The target was an antibiotic biosynthesis monooxygenase from Arthrobacter, or possibly one domain of it, with the sequence: METSAYAIVHFFPGGTKDQYEASVAAAHPGEGQRPPGQIFHAAGPSDGGWRVIAIHESKESWESFRDSTLMPLLQKGVEGGFTTMPEATEIPLHNLLM

Its site comprised a helical stretch, the following loop and neighboring strands. The starting design was a helical minibinder of 94 residues: SEEEFIKEFIKILEELKEILEKVLKKLEKELEKKGNKDKVLINLRGRVGMFYYFITEVLKSFDEKSPEYRKRFAESQYEVVKEDIEEFKKVLGE

Here is the predicted structure of the unmutated complex.
């Protein structure tokens, strides 16, 4: 069965756990909750920085969250958040088994 | 017209992207001189870098959006983008 799910992987060079937690607190609706349309969220240290793996139910879901929530939030800046530009990998998923 | 408004919005968004790129380069140079210790500059780099990344991604996808989506987004962001252009020009010393 094909899926419309869409993965976005962000890598933040030099990023830390505390910076990640501040960023999530600003961008997510509540403690331990995912934004509408985000069906998977995982994050951890990687390659001297921090990596965030998110899967949305569709590309449109990701882009809606990006445009309506993330961009306005980051336009103002997040106190204590990440201090470097992320590197992004976007993947229209062929298959998703969870 | 709506089409002309959307074209103007894309133009100012591209202008802001270019300004943010210049600001980011300036901030990286200043941080190198100061040994990456200035917390105000570090935080500003984070804000500018993130904003530059997201604007770039928005511009890549904008032509794929419906006319109604483009109109709503442009209407909501036009004045904010104009204000940002002026703010970040000041950071460049222009």
């Amino acid at each position: 069965m094909e899926t419309s799910a869409y993965a976005i992987v962000h890598f933040f060079p030099g990023g830390t756990k505390d910076q990640y937690e501040a960023s999530v607190a600003a961008a997510h609706p509540g403690e331990g909750q995912r934004p509408p349309g985000q069906i998977f969220h995982a994050a951890g240290p990687s390659d001297g920085g921090w990596r965030v793996i998110a899967i949305h139910e569709s590309k449109e879901s990701w882009e809606s969250f990006r445009d309506s929530t993330l961009m306005p939030l980051l336009q103002k800046g997040v106190e204590g958040g990440f201090t470097t530009m992320p590197e992004a990998t976007e993947i229209p998923l062929h298959n998703l088994l969870m | 017209s709506e089409e002309e408004f959307i074209k103007e919005f894309i133009k100012i968004l591209e202008e802001l992207k270019e300004i943010l790129e210049k600001v980011l380069k300036k901030l990286e140079k200043e941080l190198e001189k100061k040994g990456n210790k200035d917390k105000v500059l570090i935080n500003l780099r984070g804000r500018v870098g993130m904003f530059y990344y997201f604007i770039t991604e928005v511009l890549k996808s904008f032509d794929e959006k419906s006319p109604e989506y483009r109109k709503r987004f442009a209407e909501s962001q036009y004045e904010v983008v104009k204000e940002d252009i002026e703010e970040f020009k000041k950071v460049l010393g222009e």

The helical stretch of the target presented charged residues (Lys59, Glu63, Arg66, Asp67), then a hydrophobic patch (Leu70, Met71, Leu74) bordered by Gln75. Its loop contributed Gly77 and Phe82 to Pro86, and its strands included His10 and Ala88. The binder met this surface mainly through helix 2, with support from helix 3. All structures and binding effects described here were computed and would require experiments to confirm them.

In the presence of F54L, predicted binding appeared greatly enhanced over the starting design. Phe54, in binder helix 2, had rested against target Arg66, Leu70 and Leu74. Leucine kept these partners and added Met71, while binder Ile55, Tyr69 and Val80 gained packing against target Met71, Asp67 and Gln75, respectively. The smaller side chain probably let both helices settle closer to the target. This mutant became the incumbent, the best design so far and the basis for the next substitution.

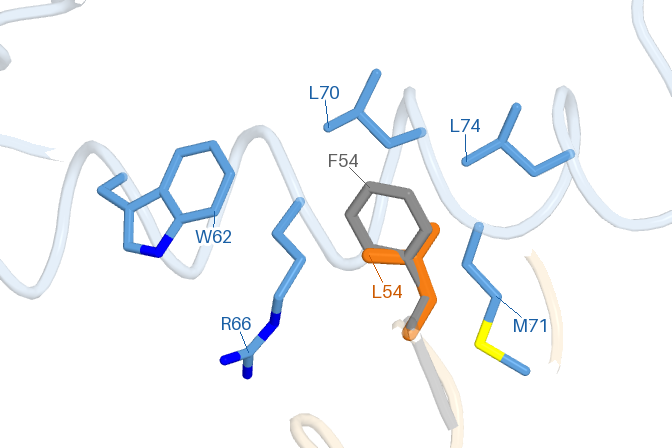
F54L beside target Trp62, Arg66, Leu70, Met71 and Leu74, with the old side chain in gray, the new one in orange and target residues in blue. The close-ups each come from a single predicted structure, whose polar contacts are dashed; a bond that most other predictions lack is treated as absent in the text.

The substitution modeled next was R45Q, and it appeared to impair binding severely. Arg45 of binder helix 2 had hydrogen-bonded to the backbone of target Thr83, whereas glutamine found no lasting partner, presumably for lack of reach. Binder Tyr52 also lost its packing on target Met85, as did binder Val80 and Asp84 on target Gln75.

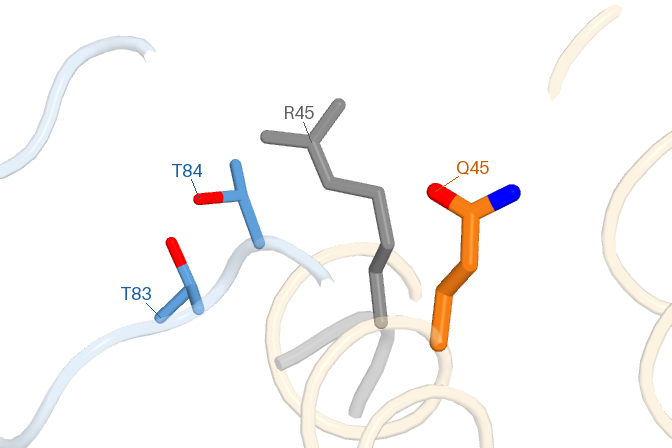
R45Q beside target Thr83 and Thr84.

Applied to the incumbent, F73Y was predicted to be roughly neutral for binding. Phe73 in binder helix 3 had lain against target Asp67 and Met71, and tyrosine retained only Asp67. The added hydroxyl formed no hydrogen bond with the target, and phenylalanine was kept.

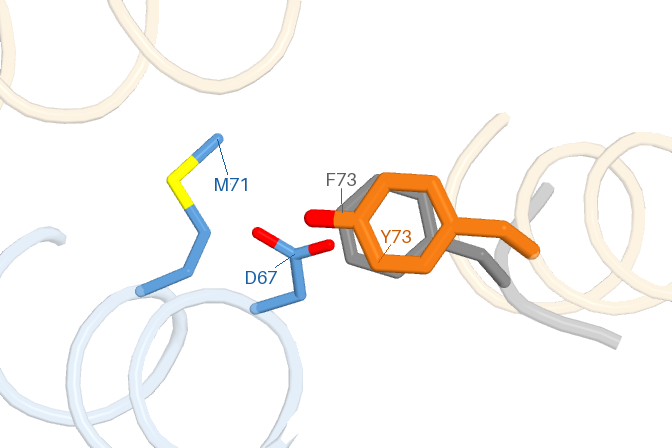
F73Y with target Asp67 and Met71.

V80L, when placed in the incumbent, left computed binding about where it was. Val80 in binder helix 3 had packed against target Gln75, which the longer leucine only grazed. A new hydrogen bond from binder Gln77 to that glutamine may have offset the lost packing. The substitution was not adopted.

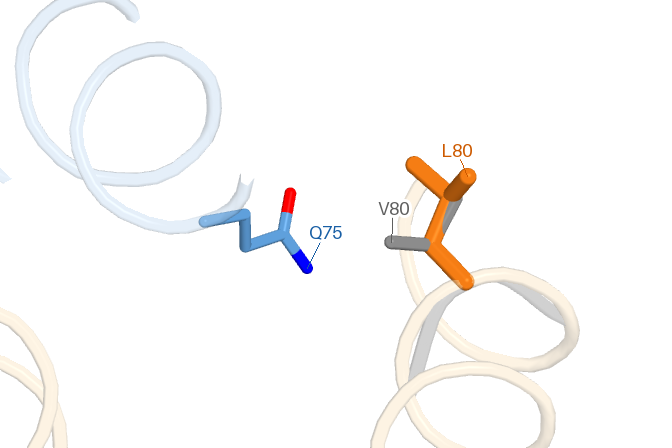
V80L next to target Gln75.

The modeled grip of the K65R mutant on the target loosened. Lys65, in the loop between binder helices 2 and 3, had formed a salt bridge with target Glu63 while lying near the like charge of Arg66. Arginine preserved this arrangement and also bridged to target Asp67, so the local contacts did not explain the decline. Farther away, binder Val80 and Asp84 stopped packing against target Gln75.

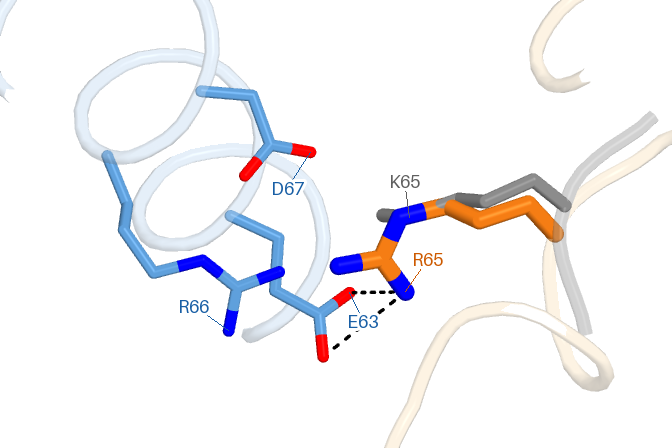
K65R among target Glu63, Arg66 and Asp67.

The binder was altered by G46S, and its predicted grip was thereby greatly loosened. Gly46 in helix 2 had made a backbone-to-backbone hydrogen bond with target Thr83. Serine instead pressed against Thr83 and bonded to the backbone of target Phe82. The hydrogen bonds from binder Arg45 to target Thr83 and from binder Tyr53 to target His10 disappeared, suggesting that even a small side chain disturbed the close fit of helix against loop.

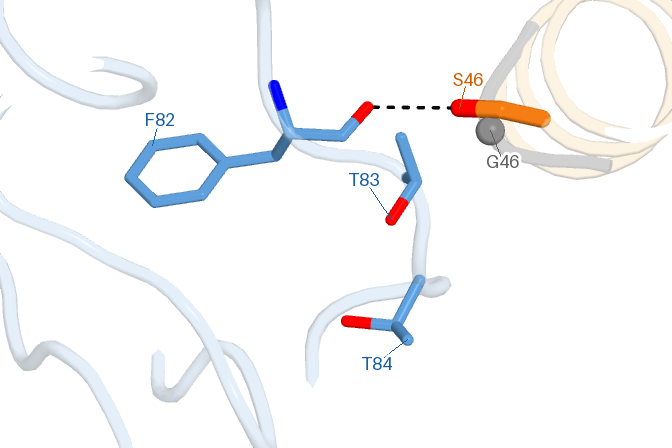
G46S beside target Phe82, Thr83 and Thr84.

With I42T present, computed binding appeared essentially unaffected. Ile42 of binder helix 2 had leaned on target Thr83, and the smaller, more polar threonine scarcely reached it. This packing therefore seemed to contribute little, although the incumbent kept its isoleucine.

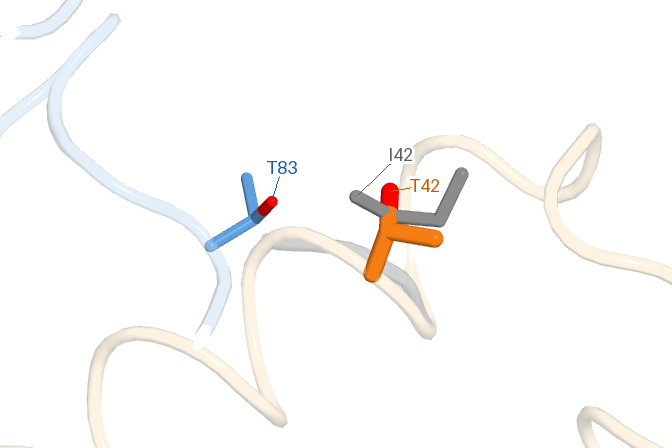
I42T next to target Thr83.

When R47W was modeled, it appeared to weaken binding sharply. Arg47 in binder helix 2 had hydrogen-bonded to the backbone of target Gln75 and lain along Lys76 and Gly77. Tryptophan bonded to the backbone of target Leu74 but gave up those contacts, and binder Ile42 and Arg45 lost their hold on target Thr83. A flexible, positive side chain probably suited the exposed carbonyls at the end of the target helix better than a rigid indole.

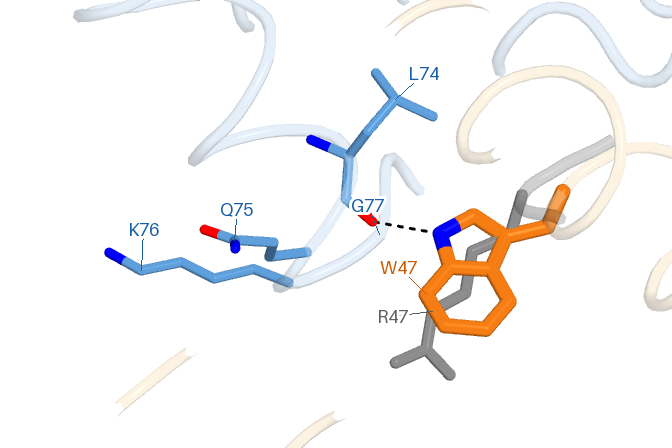
R47W with target Leu74, Gln75, Lys76 and Gly77.

Introduced into the incumbent, F51L favored binding in the prediction. Phe51 of binder helix 2 had contacted target Met71, Leu74 and Gln75, and leucine retained Leu74 and Gln75. Binder Gln77 gained a hydrogen bond to target Gln75, but that bond had also appeared in neutral and poorer mutants, so an easier fit of the smaller side chain may have mattered more. This mutant became the incumbent.

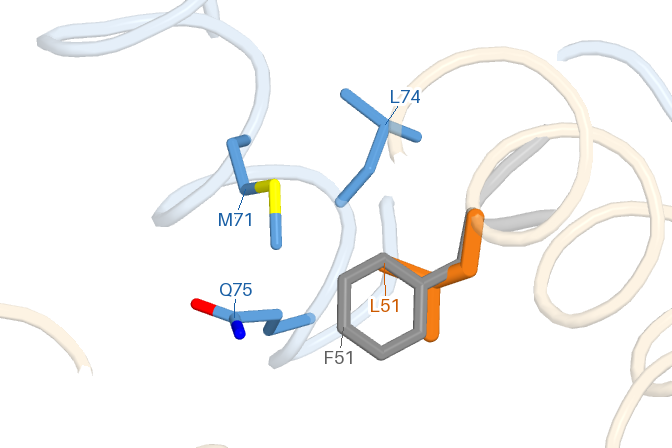
F51L against target Met71, Leu74 and Gln75.

V58P, when placed in the new incumbent, shifted predicted binding very unfavorably. Val58 in binder helix 2 had only skimmed target Arg66, Asp67 and Met71. Proline packed against Arg66, but binder Glu57 and Ser61 lost their contacts with that residue. Lacking an amide hydrogen, proline likely distorted the helix that positioned these neighbors.

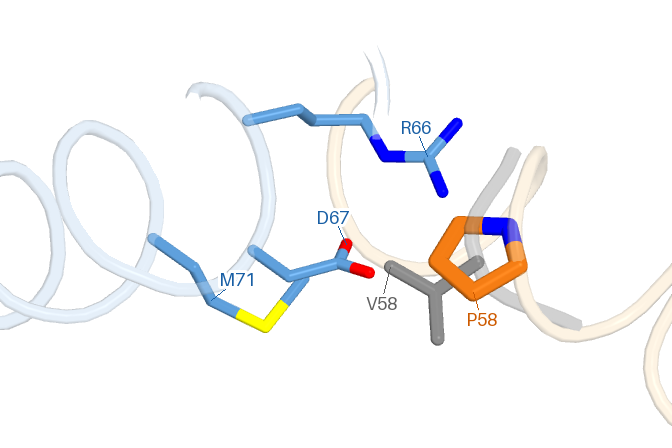
V58P near target Arg66, Asp67 and Met71.

The computed grip of the M50G mutant tightened. Met50 of binder helix 2 had nestled against target Phe12, Leu74 and Pro86, whereas glycine made only marginal contact with Leu74 and Pro86. Binder Arg47, however, gained a hydrogen bond to the backbone of target Leu74. Removing the side chain may have allowed a closer approach that outweighed the lost hydrophobic packing. The substitution was carried forward.

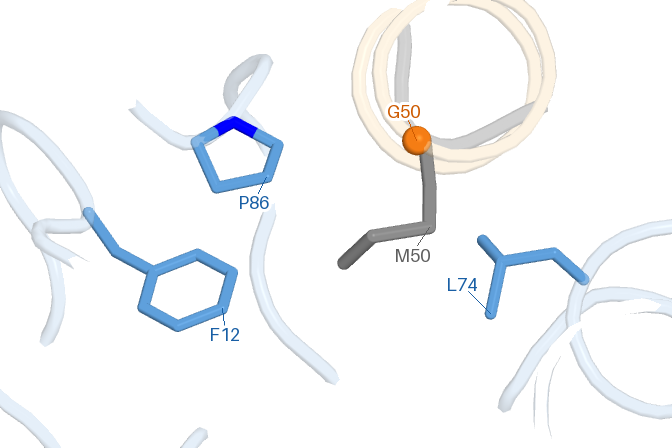
M50G with target Phe12, Leu74 and Pro86.

The incumbent was altered by K65D, which loosened its predicted grip. In the binder loop, the salt bridge from Lys65 to target Glu63 gave way to a close pairing of negative charges, a plausible source of repulsion. Because arginine had also fared worse, positive charge alone did not account for the preference for lysine.

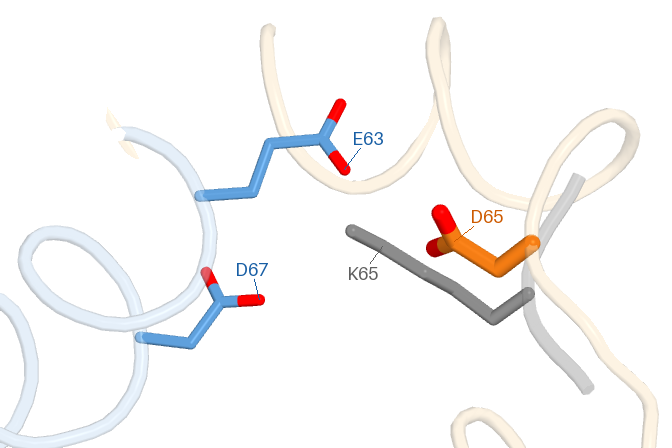
K65D beside target Glu63 and Asp67.

In the presence of V58I, modeled binding appeared largely unchanged. Isoleucine turned the glancing contacts of binder Val58 with target Arg66 and Asp67 into packing, but binder Glu57 came away from target Arg66 and binder Phe73 from target Met71. Gains and losses apparently balanced, and valine was retained.

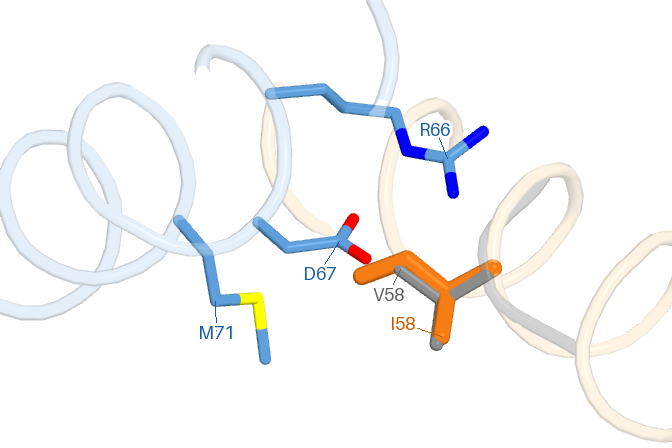
V58I near target Arg66, Asp67 and Met71.

The next mutant modeled was G50V, and its binding appeared impaired. Valine restored packing against target Leu74 and Pro86, yet binder Arg47 lost its hydrogen bond to Leu74 and binder Leu51 its packing there. Like methionine before it, valine seemed to obstruct the fit of its neighbors, and glycine stayed.

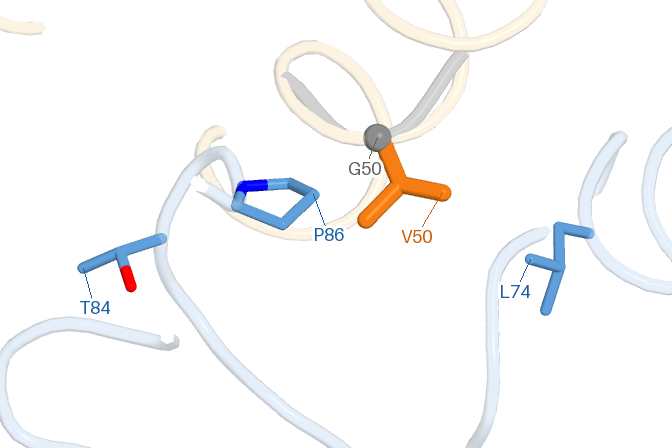
G50V with target Leu74, Thr84 and Pro86.

Applied to the incumbent, R47E strongly disfavored predicted binding. Binder Arg47 had been donating hydrogen bonds to the backbone of target Leu74 and Gln75, which a carboxylate cannot do. The mutant could not be placed reliably on the target, so its contacts were unknown, but repulsion from those carbonyls was a reasonable inference.

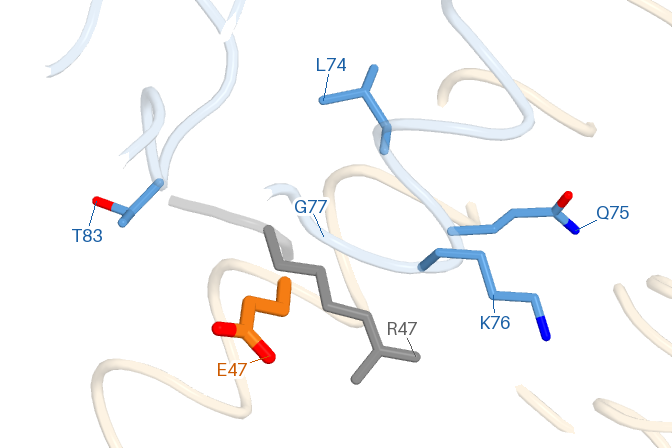
R47E with target Leu74, Gln75, Lys76, Gly77 and Thr83.

G49L, once placed in the incumbent, shifted computed binding steeply for the worse. Gly49 in binder helix 2 had lightly brushed target Met85 and Pro86. No trustworthy arrangement of the complex emerged with leucine, probably because there was too little room for it against the target loop.

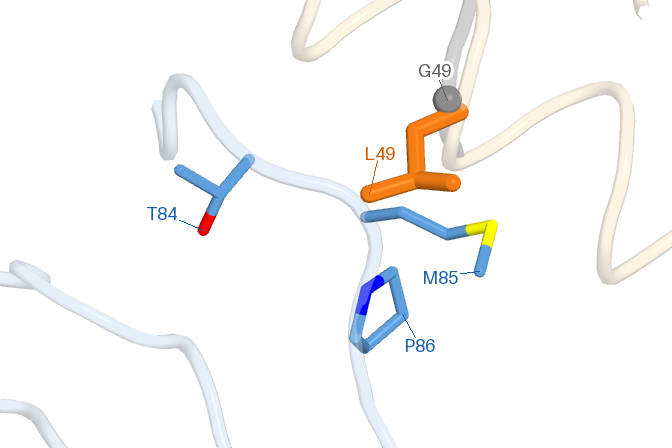
G49L laid onto the pose of the earlier design, with target Thr84, Met85 and Pro86.

The predicted grip of the Y69F mutant loosened. Tyr69 in binder helix 3 had hydrogen-bonded to target Asp67, against which phenylalanine could only pack. The hydroxyl thus seemed a useful partner for the carboxylate, although the bond from binder Arg47 to target Leu74 was lost as well.

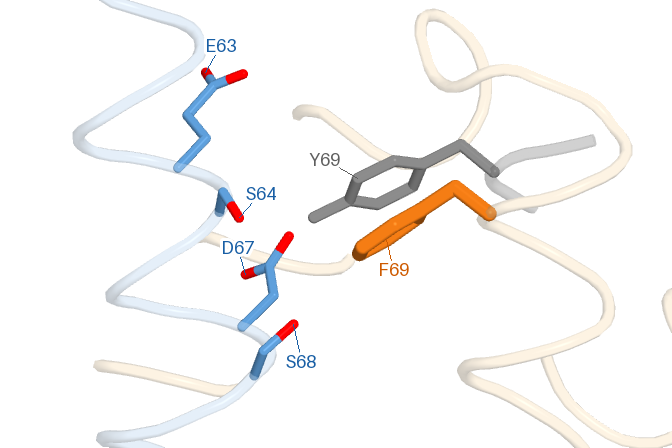
Y69F among target Glu63, Ser64, Asp67 and Ser68.

The binder was altered by E64Q, and its modeled grip stayed much as it was. Glu64, at the end of binder helix 2, had formed a salt bridge with target Lys59 while sitting near the like-charged Glu63. Glutamine hardly met Lys59, and removing attraction and repulsion together may have had little net effect. The incumbent was kept.

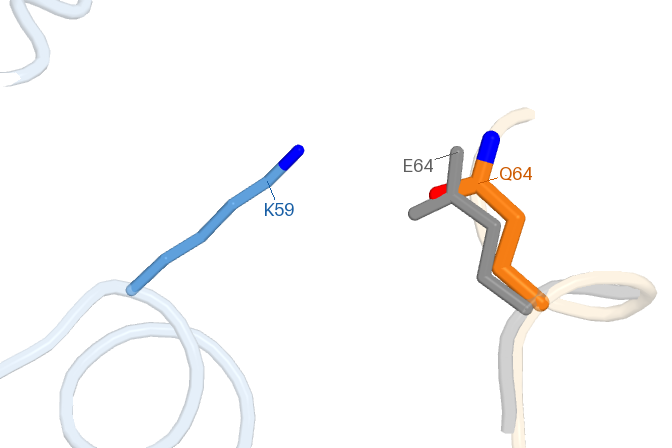
E64Q next to target Lys59.

With Q77A present, predicted binding appeared diminished. Gln77 of binder helix 3 had hydrogen-bonded to target Gln75, whereas alanine made no persistent contact. Binder Phe73 also lost target Met71, and binder Arg47 its bond to target Leu74, suggesting that the glutamine helped steady both helices on the site.

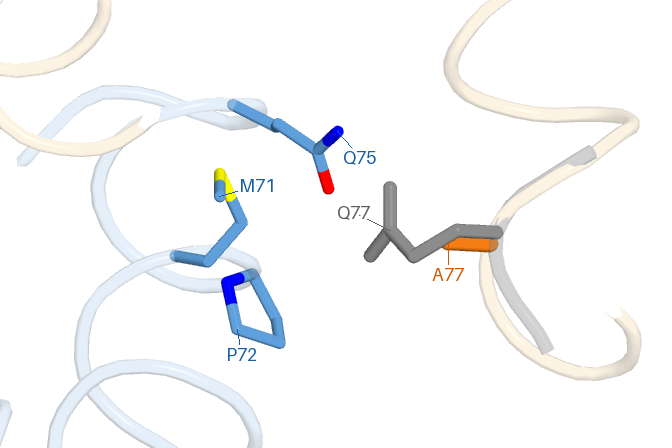
Q77A with target Met71, Pro72 and Gln75.

The best design overall combined F54L, F51L and M50G. Its interface was modeled with confidence, and it was predicted to bind far better than the starting design. Its sequence was: SEEEFIKEFIKILEELKEILEKVLKKLEKELEKKGNKDKVLINLRGRVGGLYYLITEVLKSFDEKSPEYRKRFAESQYEVVKEDIEEFKKVLGE

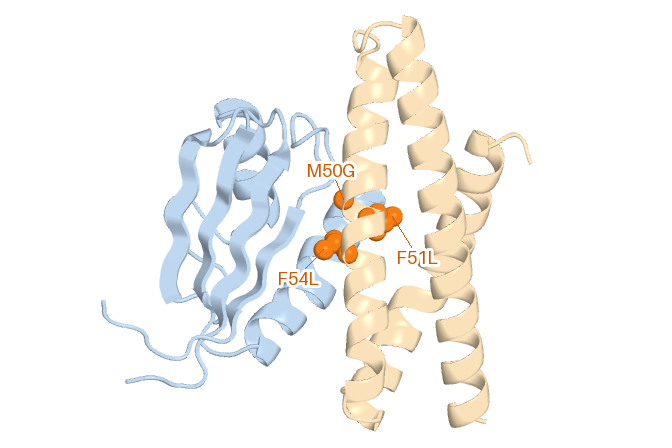
The whole final complex, with the target in pale blue, the binder in pale orange and the side chains that differ from the start as orange spheres.

Taken together, the predictions favored a binder whose helix 2 could lie close to the target. This meant leucine rather than phenylalanine at binder positions 51 and 54, facing the hydrophobic patch around target Leu74, and glycine at positions 46, 49 and 50, facing the target loop from Thr83 to Pro86. Binder Arg45 and Arg47 supplied long, positive hydrogen-bond donors for the target backbone. Around this core, the predictions preferred binder Lys65 opposite target Glu63, the hydroxyl of binder Tyr69 opposite target Asp67, and the amide of binder Gln77 opposite target Gln75. Binder positions 42, 58, 64, 73 and 80 tolerated modest substitutions without benefit. The changes to avoid were added bulk at the glycines, proline within helix 2, replacement of either arginine or of Lys65, especially by an acidic residue, and removal of the polar groups at positions 69 and 77.